Engineer: The target is chemosensory protein CSP2 from Olethreutinae: MRLLILLSLGLFAGTMAGDIEDMFKVDPEPLLKDQDKWKVLFECLMDRAPCGEYQIVRDTLPKVLASKCEQCTPEQKEKLDNVVKAYLDKYPKDYAEIMNKYFPKPE

The starting nanobody, numbered sequentially along its chain, is: QLQLVESGGGLVQAGGSLRLSCTASGSSYLWGWFRQGPGKEREFVASILVFWGLTYYVDSVKGRFTISRDNAKNTLYLQMNSLKSEDTAVYYCAALQLVGGKNKTHWGKGTRVTVSS

Predicted starting complex, target first:
């Protein structure tokens, strides 16, 4: 029963739904308002500093985007949409740096 | 291997327009256009997140360039209006795909845009 619950229902860590829940425990509001906190996440995304509390964001966000947030609740989907839009508006140069990082020149 | 093929580049006078296309052999969750001008490093121009259709542009092209996609054709577009000589570059399509839980970047070969004064 325990193995089937872990494999079929995903009620524990390591499932997409569980990873999404854990990602949303990181409050996005301070990131939008506090440049120092944003800097920590940004340096983590750029692979220039340890992620610390933001590791779950770095690991989960690509999966969420690739799956079109299909396992998000409606509330999670709306919150993520609002946060992404607000971030792109507030930190456009940082977004451009992230894009240059994640699309490196071919070697 | 995701294949990306750009087209639509050419020679155009300043103030003119061009529409670039990028046809992909598969799907991606994040598309981008990049460009490399003579003697310059490749730079980000515009992106689109497929799920939301959420677009982003660097300041130097905002209001002049429009990124869009046709999901049925797996084709990405860059409409470039009010072209300036500083827009002269090779334009590259790029796509980010999640493969085995890891991001994999794919590049096209580029299409040349030359803006004459």
């Amino acid at each position: 029963m325990r193995l089937l619950i872990l494999l079929s229902l995903g009620l524990f860590a390591g499932t997409m739904a569980g990873d999404i829940e854990d990602m949303f425990k990181v409050d996005p509001e301070p990131l939008l308002k506090d440049q120092d906190k944003w800097k920590v996440l940004f340096e983590c995304l750029m692979d220039r500093a340890p992620c610390g509390e933001y590791q779950i964001v770095r690991d989960t966000l690509p999966k969420v985007l690739a799956s079109k947030c299909e396992q998000c609740t409606p509330e999670q989907k709306e919150k993520l949409d609002n946060v992404v839009k607000a971030y792109l508006d507030k930190y456009p140069k940082d977004y451009a740096e992230i894009m240059n990082k994640y699309f490196p020149k071919p070697e | 291997q995701l294949q990306l093929v750009e087209s639509g580049g050419g020679l155009v006078q300043a103030g003119g327009s061009l529409r670039l296309s990028c046809t992909a052999s598969g799907s991606s969750y994040l598309w981008g256009w990049f460009r490399q001008g003579p003697g310059k490093e490749r730079e980000f121009v515009a992106s689109i997140l497929v799920f939301w259709g959420l677009t982003y542009y660097v300041d130097s092209v905002k209001g002049r360039f429009t990124i869009s996609r046709d999901n049925a054709k797996n084709t990405l577009y860059l409409q470039m209006n009010s072209l300036k000589s500083e827009d002269t570059a090779v334009y590259y399509c790029a796509a980010l795909q999640l493969v085995g839980g890891k991001n994999k970047t794919h590049w096209g070969k580029g299409t040349r845009v030359t803006v004459s004064s």

Analyst: All structures and binding outcomes here are computed predictions, not laboratory measurements.

Engineer: The binder's Leu54 rests against the target's Val84, Lys85 and Leu88. Would Leu54Ile be expected to bind any differently from the start?

Analyst: No, essentially no differently. Ile54 keeps target Lys85 and Leu88 but loses Val84, while binder Arg42 picks up target Pro106. The two isomers probably offer similar greasy surfaces. The start remains the running best.

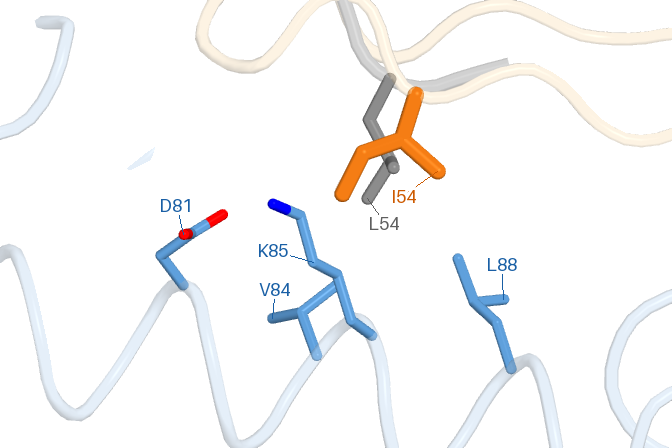
Leu54Ile beside target Asp81, Val84, Lys85 and Leu88, with the old side chain gray, the new one orange and target residues blue. Here and below, any dashes link polar atoms that lie close in one sampled model; a bond that most other predictions lack is treated as absent in the text.

Engineer: Binder Leu98 touches target Pro62, Lys63 and Ala66. Does Leu98Phe retain, exceed or fall short of the running best's predicted binding?

Analyst: It retains it. Phe98 meets the same residues, suggesting there is room for a ring but little to gain. Binder Trp52 adds a hydrogen bond to target Asp81, and binder Leu49 leaves target Leu65. The mutation is not kept.

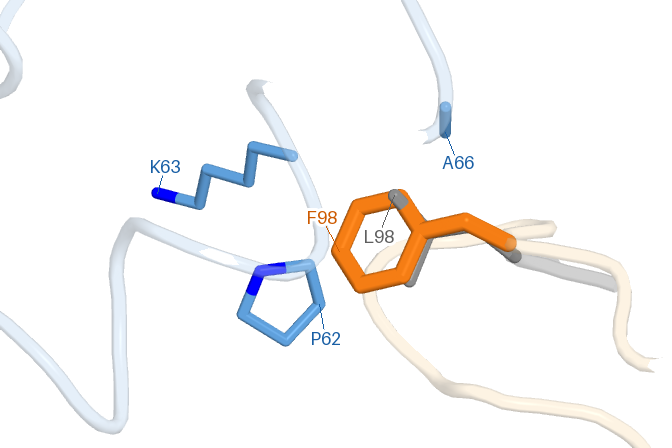
Leu98Phe beside target Pro62, Lys63 and Ala66.

Engineer: Binder Tyr29 lies against target Leu65 and Ala66. Is modelled binding stronger or weaker with Tyr29Phe?

Analyst: Much weaker, and no reliable bound arrangement emerges. Only the hydroxyl is removed, so it appears to matter, although Tyr29 shows no hydrogen bond to the target that would explain why.

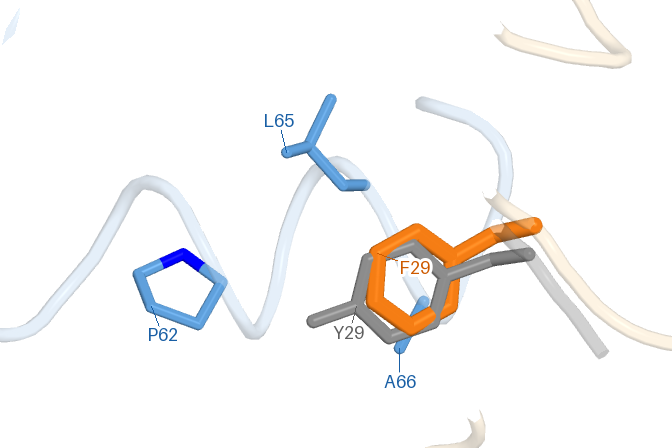
Tyr29Phe beside target Pro62, Leu65 and Ala66.

Engineer: Binder Leu49 also touches target Leu65. What is the predicted verdict on Leu49His?

Analyst: Strongly detrimental. The binder cannot be placed with confidence. A polar imidazole probably suits this hydrophobic spot poorly, since burying its nitrogens without partners is costly.

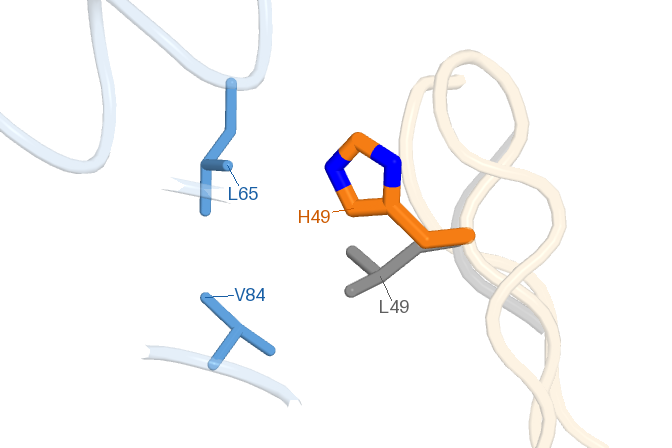
Leu49His beside target Leu65 and Val84.

Engineer: Binder Leu96 sits against target Phe103. Can Leu96Tyr be regarded as beneficial for predicted engagement?

Analyst: No, it is highly detrimental, with no dependable complex to inspect. The longer, rigid side chain may crowd the other binder residues gathered around target Phe103.

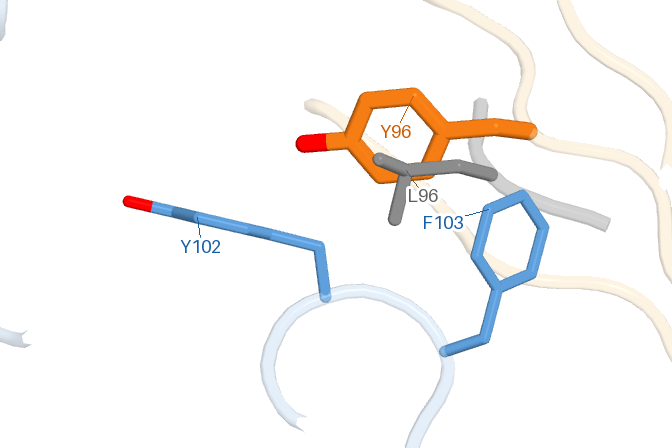
Leu96Tyr beside target Tyr102 and Phe103.

Engineer: Would Leu98Val, at the binder's contact with target Pro62, Lys63 and Ala66, change the expected binding?

Analyst: Yes, it is predicted to bind far more weakly, and its placement is uncertain. Since leucine and phenylalanine both serve here, valine may be too short to reach that helix, or its branching near the backbone may disturb the binder's loop.

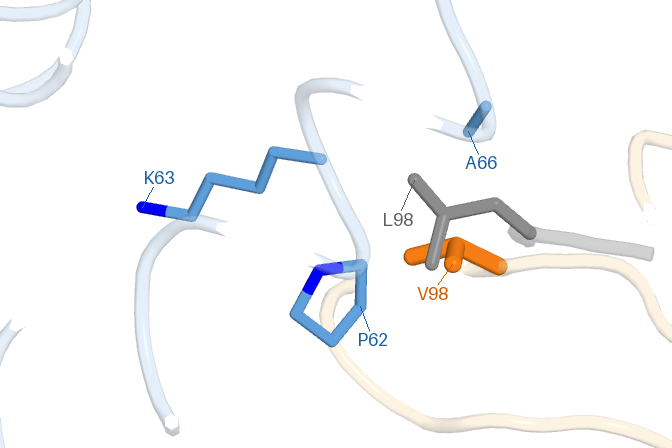
Leu98Val beside target Pro62, Lys63 and Ala66.

Engineer: Binder Ser28 has no consistent contact with the target. Does Ser28Pro match, exceed or fall short of the running best in the predictions?

Analyst: It matches it. Pro28 also lacks a steady partner, which may be why its rigidity is tolerated. Binder Trp52 gains target Val84, while binder Leu49 and Leu98 lose target Leu65 and Pro62, respectively. Serine stays.

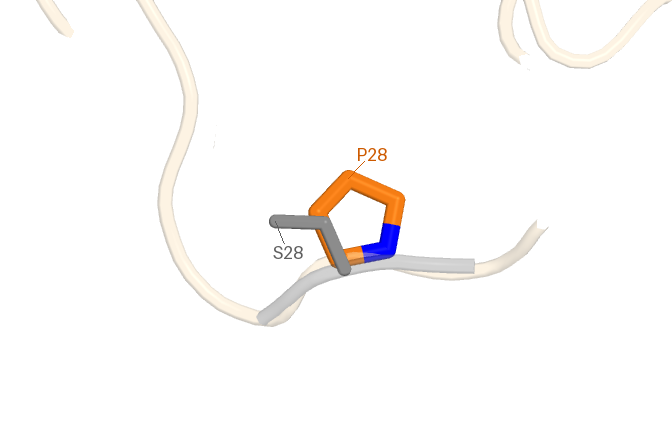
Ser28Pro, with no target residue near enough to draw.

Engineer: Binder Trp52 covers target Leu65, Leu80 and Asp81. Which word fits the computed binding of Trp52Val, stronger or weaker?

Analyst: Neither; it is about equal. Val52 touches only target Asp81, and binder Phe51 loses target Lys77. The large indole seems dispensable despite its wider reach. The running best is unchanged.

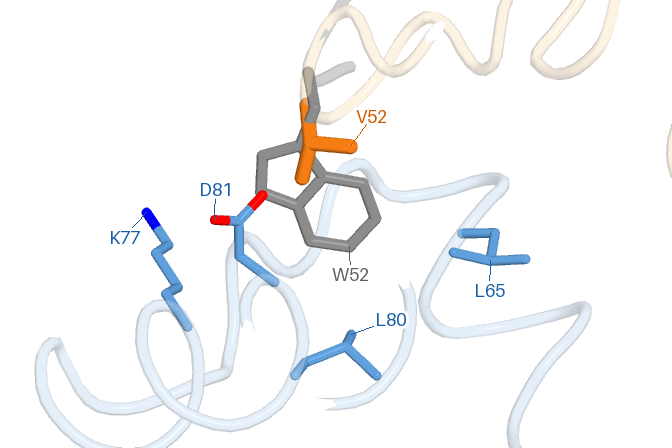
Trp52Val beside target Leu65, Lys77, Leu80 and Asp81.

Engineer: Binder Leu30 nestles against target Met99 and Phe103. What verdict do the predictions give Leu30Phe?

Analyst: Severely detrimental, with no trustworthy docking. Both residues are hydrophobic, so the likely trouble is size or shape: a flat ring may not fit where leucine does.

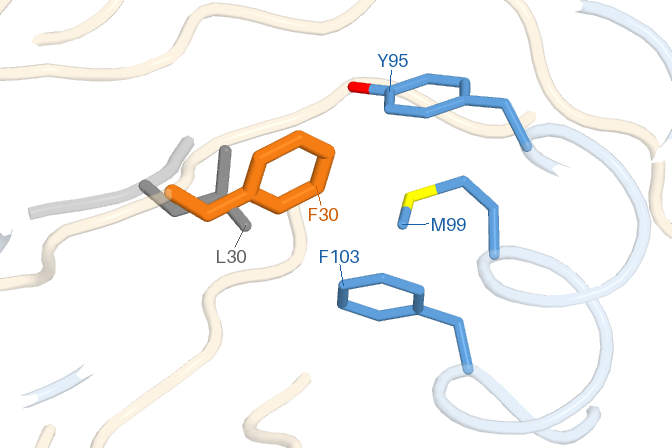
Leu30Phe beside target Tyr95, Met99 and Phe103.

Engineer: Back to binder Trp52, on target Leu65, Leu80 and Asp81. Can Trp52Leu be counted as beneficial for modelled binding?

Analyst: Yes, it is beneficial, and this design becomes the running best. Leu52 touches target Asp81 and Val84. Leucine may fit that helix more comfortably than tryptophan while reaching farther than valine, though the contacts alone do not establish this.

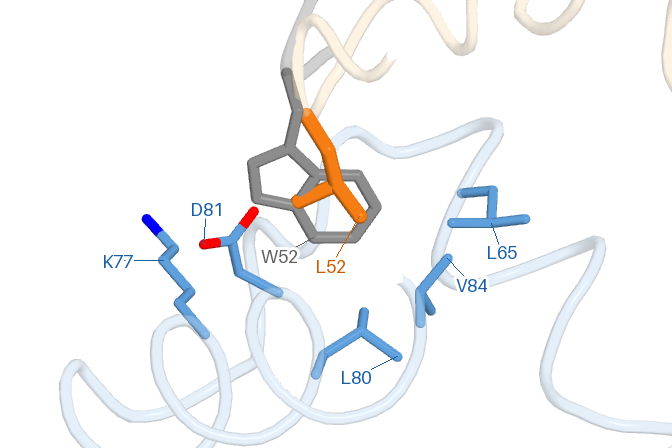
Trp52Leu beside target Leu65, Lys77, Leu80, Asp81 and Val84.

Engineer: Binder Ser47 hydrogen-bonds to target Tyr95. With Leu52 carried forward, would Ser47Tyr bind any differently?

Analyst: Yes, far more weakly in the prediction, which gives no convincing complex. Tyrosine still has a hydroxyl, but holds it much farther out, probably spoiling the bond and crowding the site.

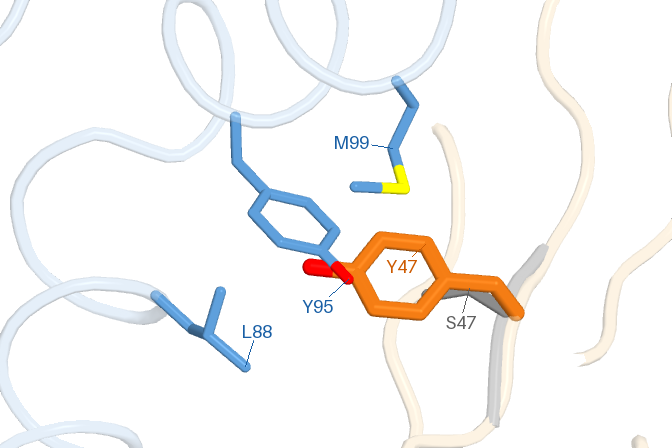
Ser47Tyr laid onto the earlier design's pose, beside target Leu88, Tyr95 and Met99.

Engineer: Ser47Glu + Asn103Arg replaces that same serine and binder Asn103, which only grazes target Pro62 and Tyr102. Does it retain, exceed or fall short of the running best's computed binding?

Analyst: It falls far short, leaving the binding geometry unresolved. A need for a small residue at binder position 47 would fit both replacements there, but the arginine could also be responsible.

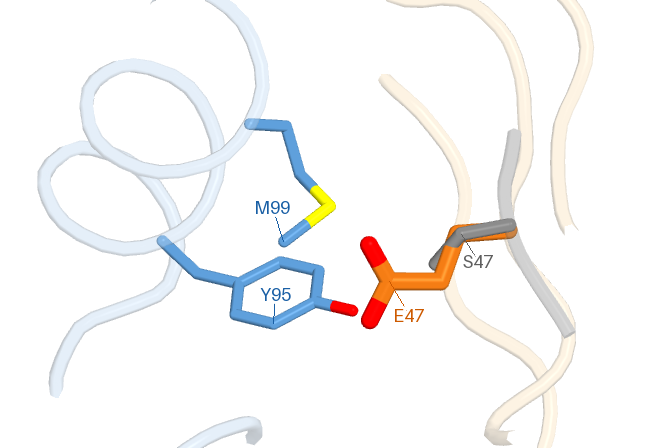
Ser47Glu laid onto the earlier design's pose, beside target Tyr95 and Met99.

Engineer: Binder Thr105 hydrogen-bonds to the backbone of target Tyr102 and touches target Phe103 and Pro104. Is Thr105Asn predicted to be stronger or weaker?

Analyst: Neither; about equal, so it is not kept. Asn105 retains only target Phe103. Binder Arg42 gains a hydrogen bond to that residue's backbone, while binder Phe44 loses its backbone bond to target Asn100. Threonine's hydrogen bond appears inessential.

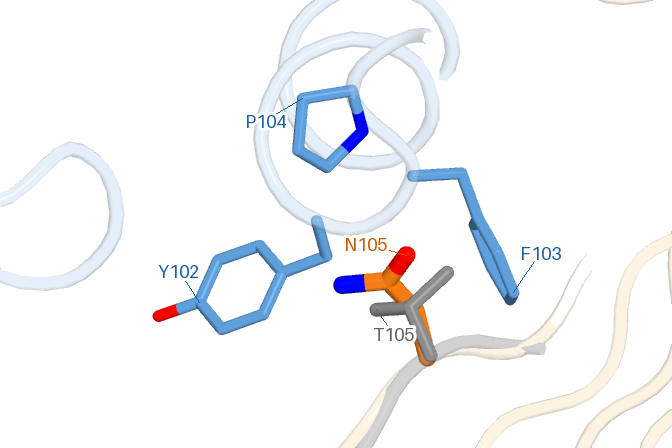
Thr105Asn beside target Tyr102, Phe103 and Pro104.

Engineer: What is the computed verdict on Tyr29Val, where the binder's ring meets target Leu65 and Ala66?

Analyst: Very detrimental, and the binder finds no reliable position. Valine lacks both the ring and the hydroxyl. Taken with the phenylalanine result, this suggests that hydrophobicity alone is not enough here.

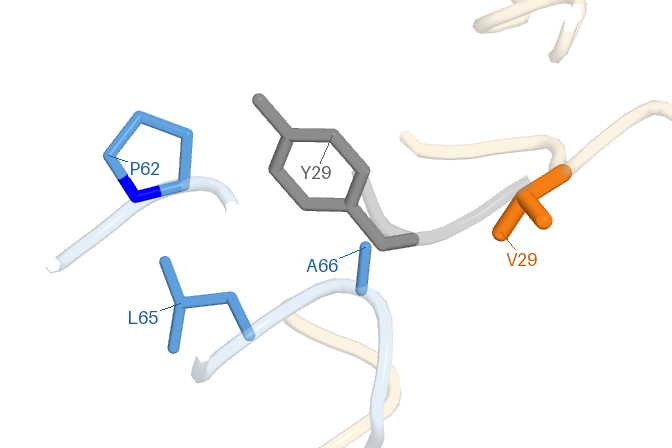
Tyr29Val laid onto the earlier design's pose, beside target Pro62, Leu65 and Ala66.

Engineer: Binder Leu49 contacts target Leu65. Can Leu49Phe be regarded as beneficial for predicted engagement?

Analyst: Yes, greatly so, and it joins Leu52 in the running best. Phe49 spans target Leu65, Val84 and Tyr95. Binder Tyr29 gains target Pro62, and binder Leu52 gains target Leu65 and Leu80, although binder Phe34 loses target Met99 and binder Phe44 loses its backbone bond to target Asn100. The ring probably fills a hydrophobic gap between helices that leucine underfills and histidine is too polar for.

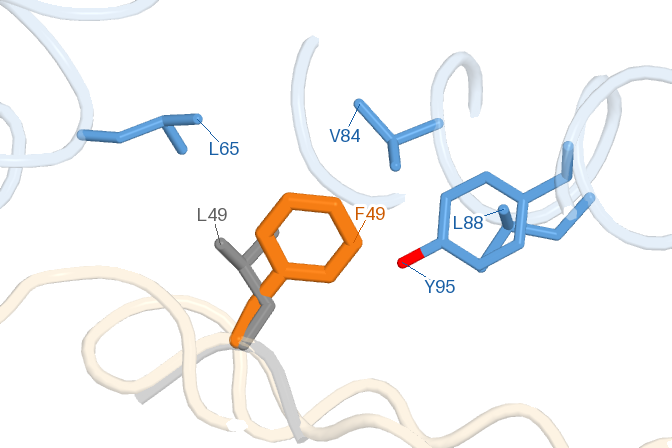
Leu49Phe beside target Leu65, Val84, Leu88 and Tyr95.

Engineer: Binder Tyr29 now touches target Pro62, Leu65 and Ala66. Would Tyr29Phe alter binding in this setting?

Analyst: Yes, it is again predicted to bind much more weakly, with no credible bound structure. Phe49 does not make up for the missing hydroxyl, whose role the contacts still leave unexplained.

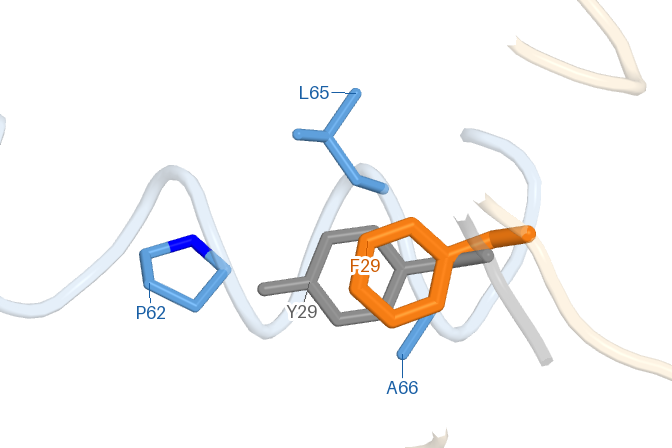
Tyr29Phe beside target Pro62, Leu65 and Ala66.

Engineer: Binder Leu54 now meets target Val84 and Lys85, while binder Thr105 bonds to target Tyr102's backbone and touches target Phe103 and Pro104. Does Leu54Ile + Thr105Ala retain, exceed or fall short of the running best's predicted binding?

Analyst: It exceeds it, and both mutations are carried forward. Ile54 adds target Asp81, Ala105 keeps only target Phe103, and binder Leu96 and Asn103 settle against target Tyr102. Alanine may let its neighbors move closer. Still, Leu54Ile was neutral in a different background and Thr105Ala is not seen alone, so neither can take the credit.

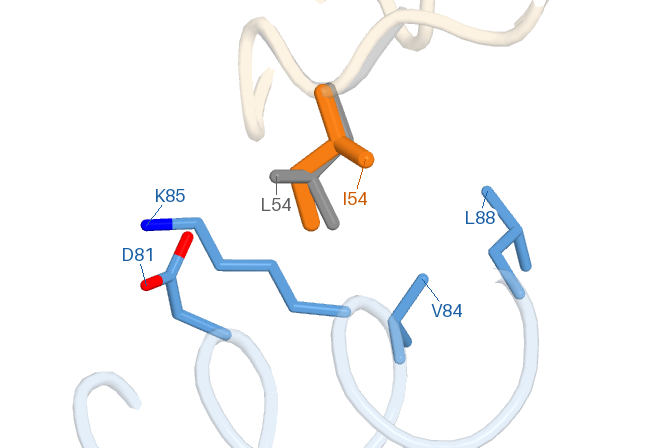
Leu54Ile beside target Asp81, Val84, Lys85 and Leu88.

Engineer: Binder Ile54 lies on target Asp81, Val84 and Lys85, and binder Ala105 on target Phe103. Is modelled binding stronger or weaker with Ile54Trp + Ala105Phe?

Analyst: Far weaker. Trp54 adds target Leu65, Leu80 and a hydrogen bond to Asp81, Phe105 adds target Met46, and binder Phe44 and Phe51 gain contacts too. But binder Leu30 loses target Met99 and Phe103, and binder Phe49 loses target Val84. The added bulk may pry apart more valuable packing, though the two mutations cannot be separated.

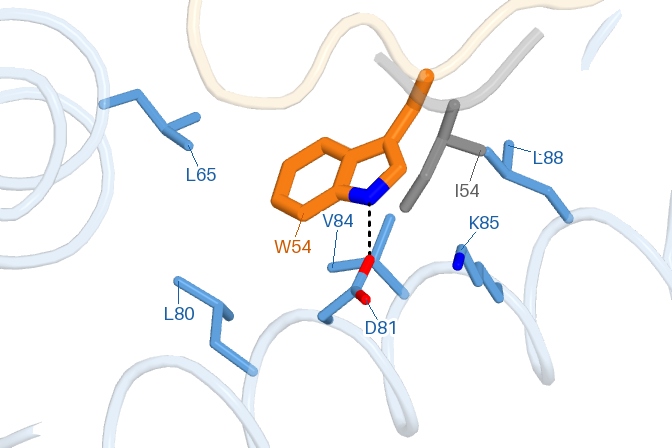
Ile54Trp beside target Leu65, Leu80, Asp81, Val84, Lys85 and Leu88.

Engineer: Binder Tyr29 rests on target Pro62, Leu65 and Ala66, and binder Ala95 just brushes target Phe103. What is the predicted verdict on Tyr29Arg + Ala95Val?

Analyst: Heavily detrimental, with no well-defined complex. Losing tyrosine is a plausible cause, given the other results at that position, but the valine may contribute.

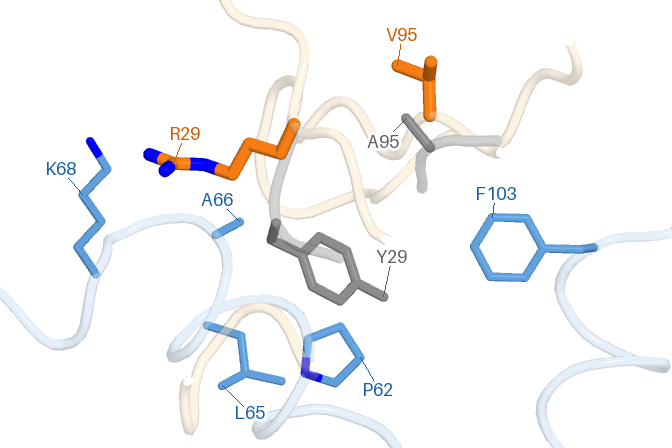
Tyr29Arg + Ala95Val laid onto the earlier design's pose, beside target Pro62, Leu65, Ala66, Lys68 and Phe103.

Engineer: Which design ranks highest overall?

Analyst: The one carrying Leu49Phe + Trp52Leu + Leu54Ile + Thr105Ala. It is predicted to bind far better than the start, with a confidently modelled interface. Its sequence is: QLQLVESGGGLVQAGGSLRLSCTASGSSYLWGWFRQGPGKEREFVASIFVFLGITYYVDSVKGRFTISRDNAKNTLYLQMNSLKSEDTAVYYCAALQLVGGKNKAHWGKGTRVTVSS

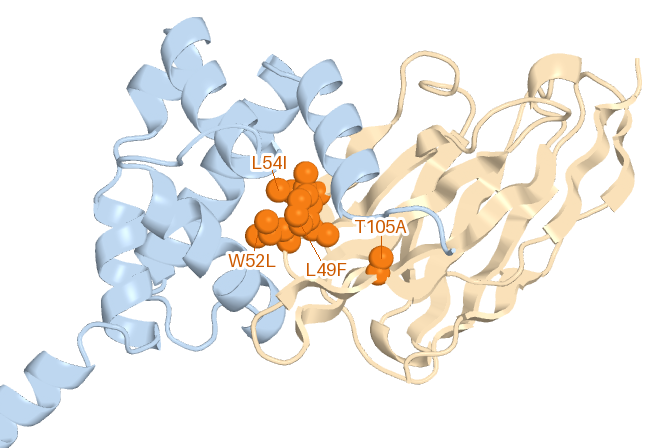
The whole final complex, with the target pale blue, the binder pale orange and side chains that differ from the start as orange spheres.

Engineer: What does this target want from a binder?

Analyst: The predictions favor closely fitted, mostly hydrophobic packing in two areas. Around target Leu65, Val84 and Tyr95, they favor a nonpolar ring at binder position 49 and a medium aliphatic side chain at 52, with Phe51 and Tyr56 also making contact. Along target Pro62 to Ala66, they favor tyrosine at binder position 29 and the reach of leucine or phenylalanine at 98.

Around target Met99 and Phe103, they favor leucines at binder positions 30 and 96, alongside Phe44 and Trp107. They also favor the binder's small Ser47, hydrogen-bonded to target Tyr95, and its Ile54 and Ala105 as a pair.

In the binder, they argue against replacing Tyr29, putting histidine at 49, shortening 98, or adding bulk at 30, 47 or 96, or at 54 and 105 together. Extra contact seems to help only when the central packing survives.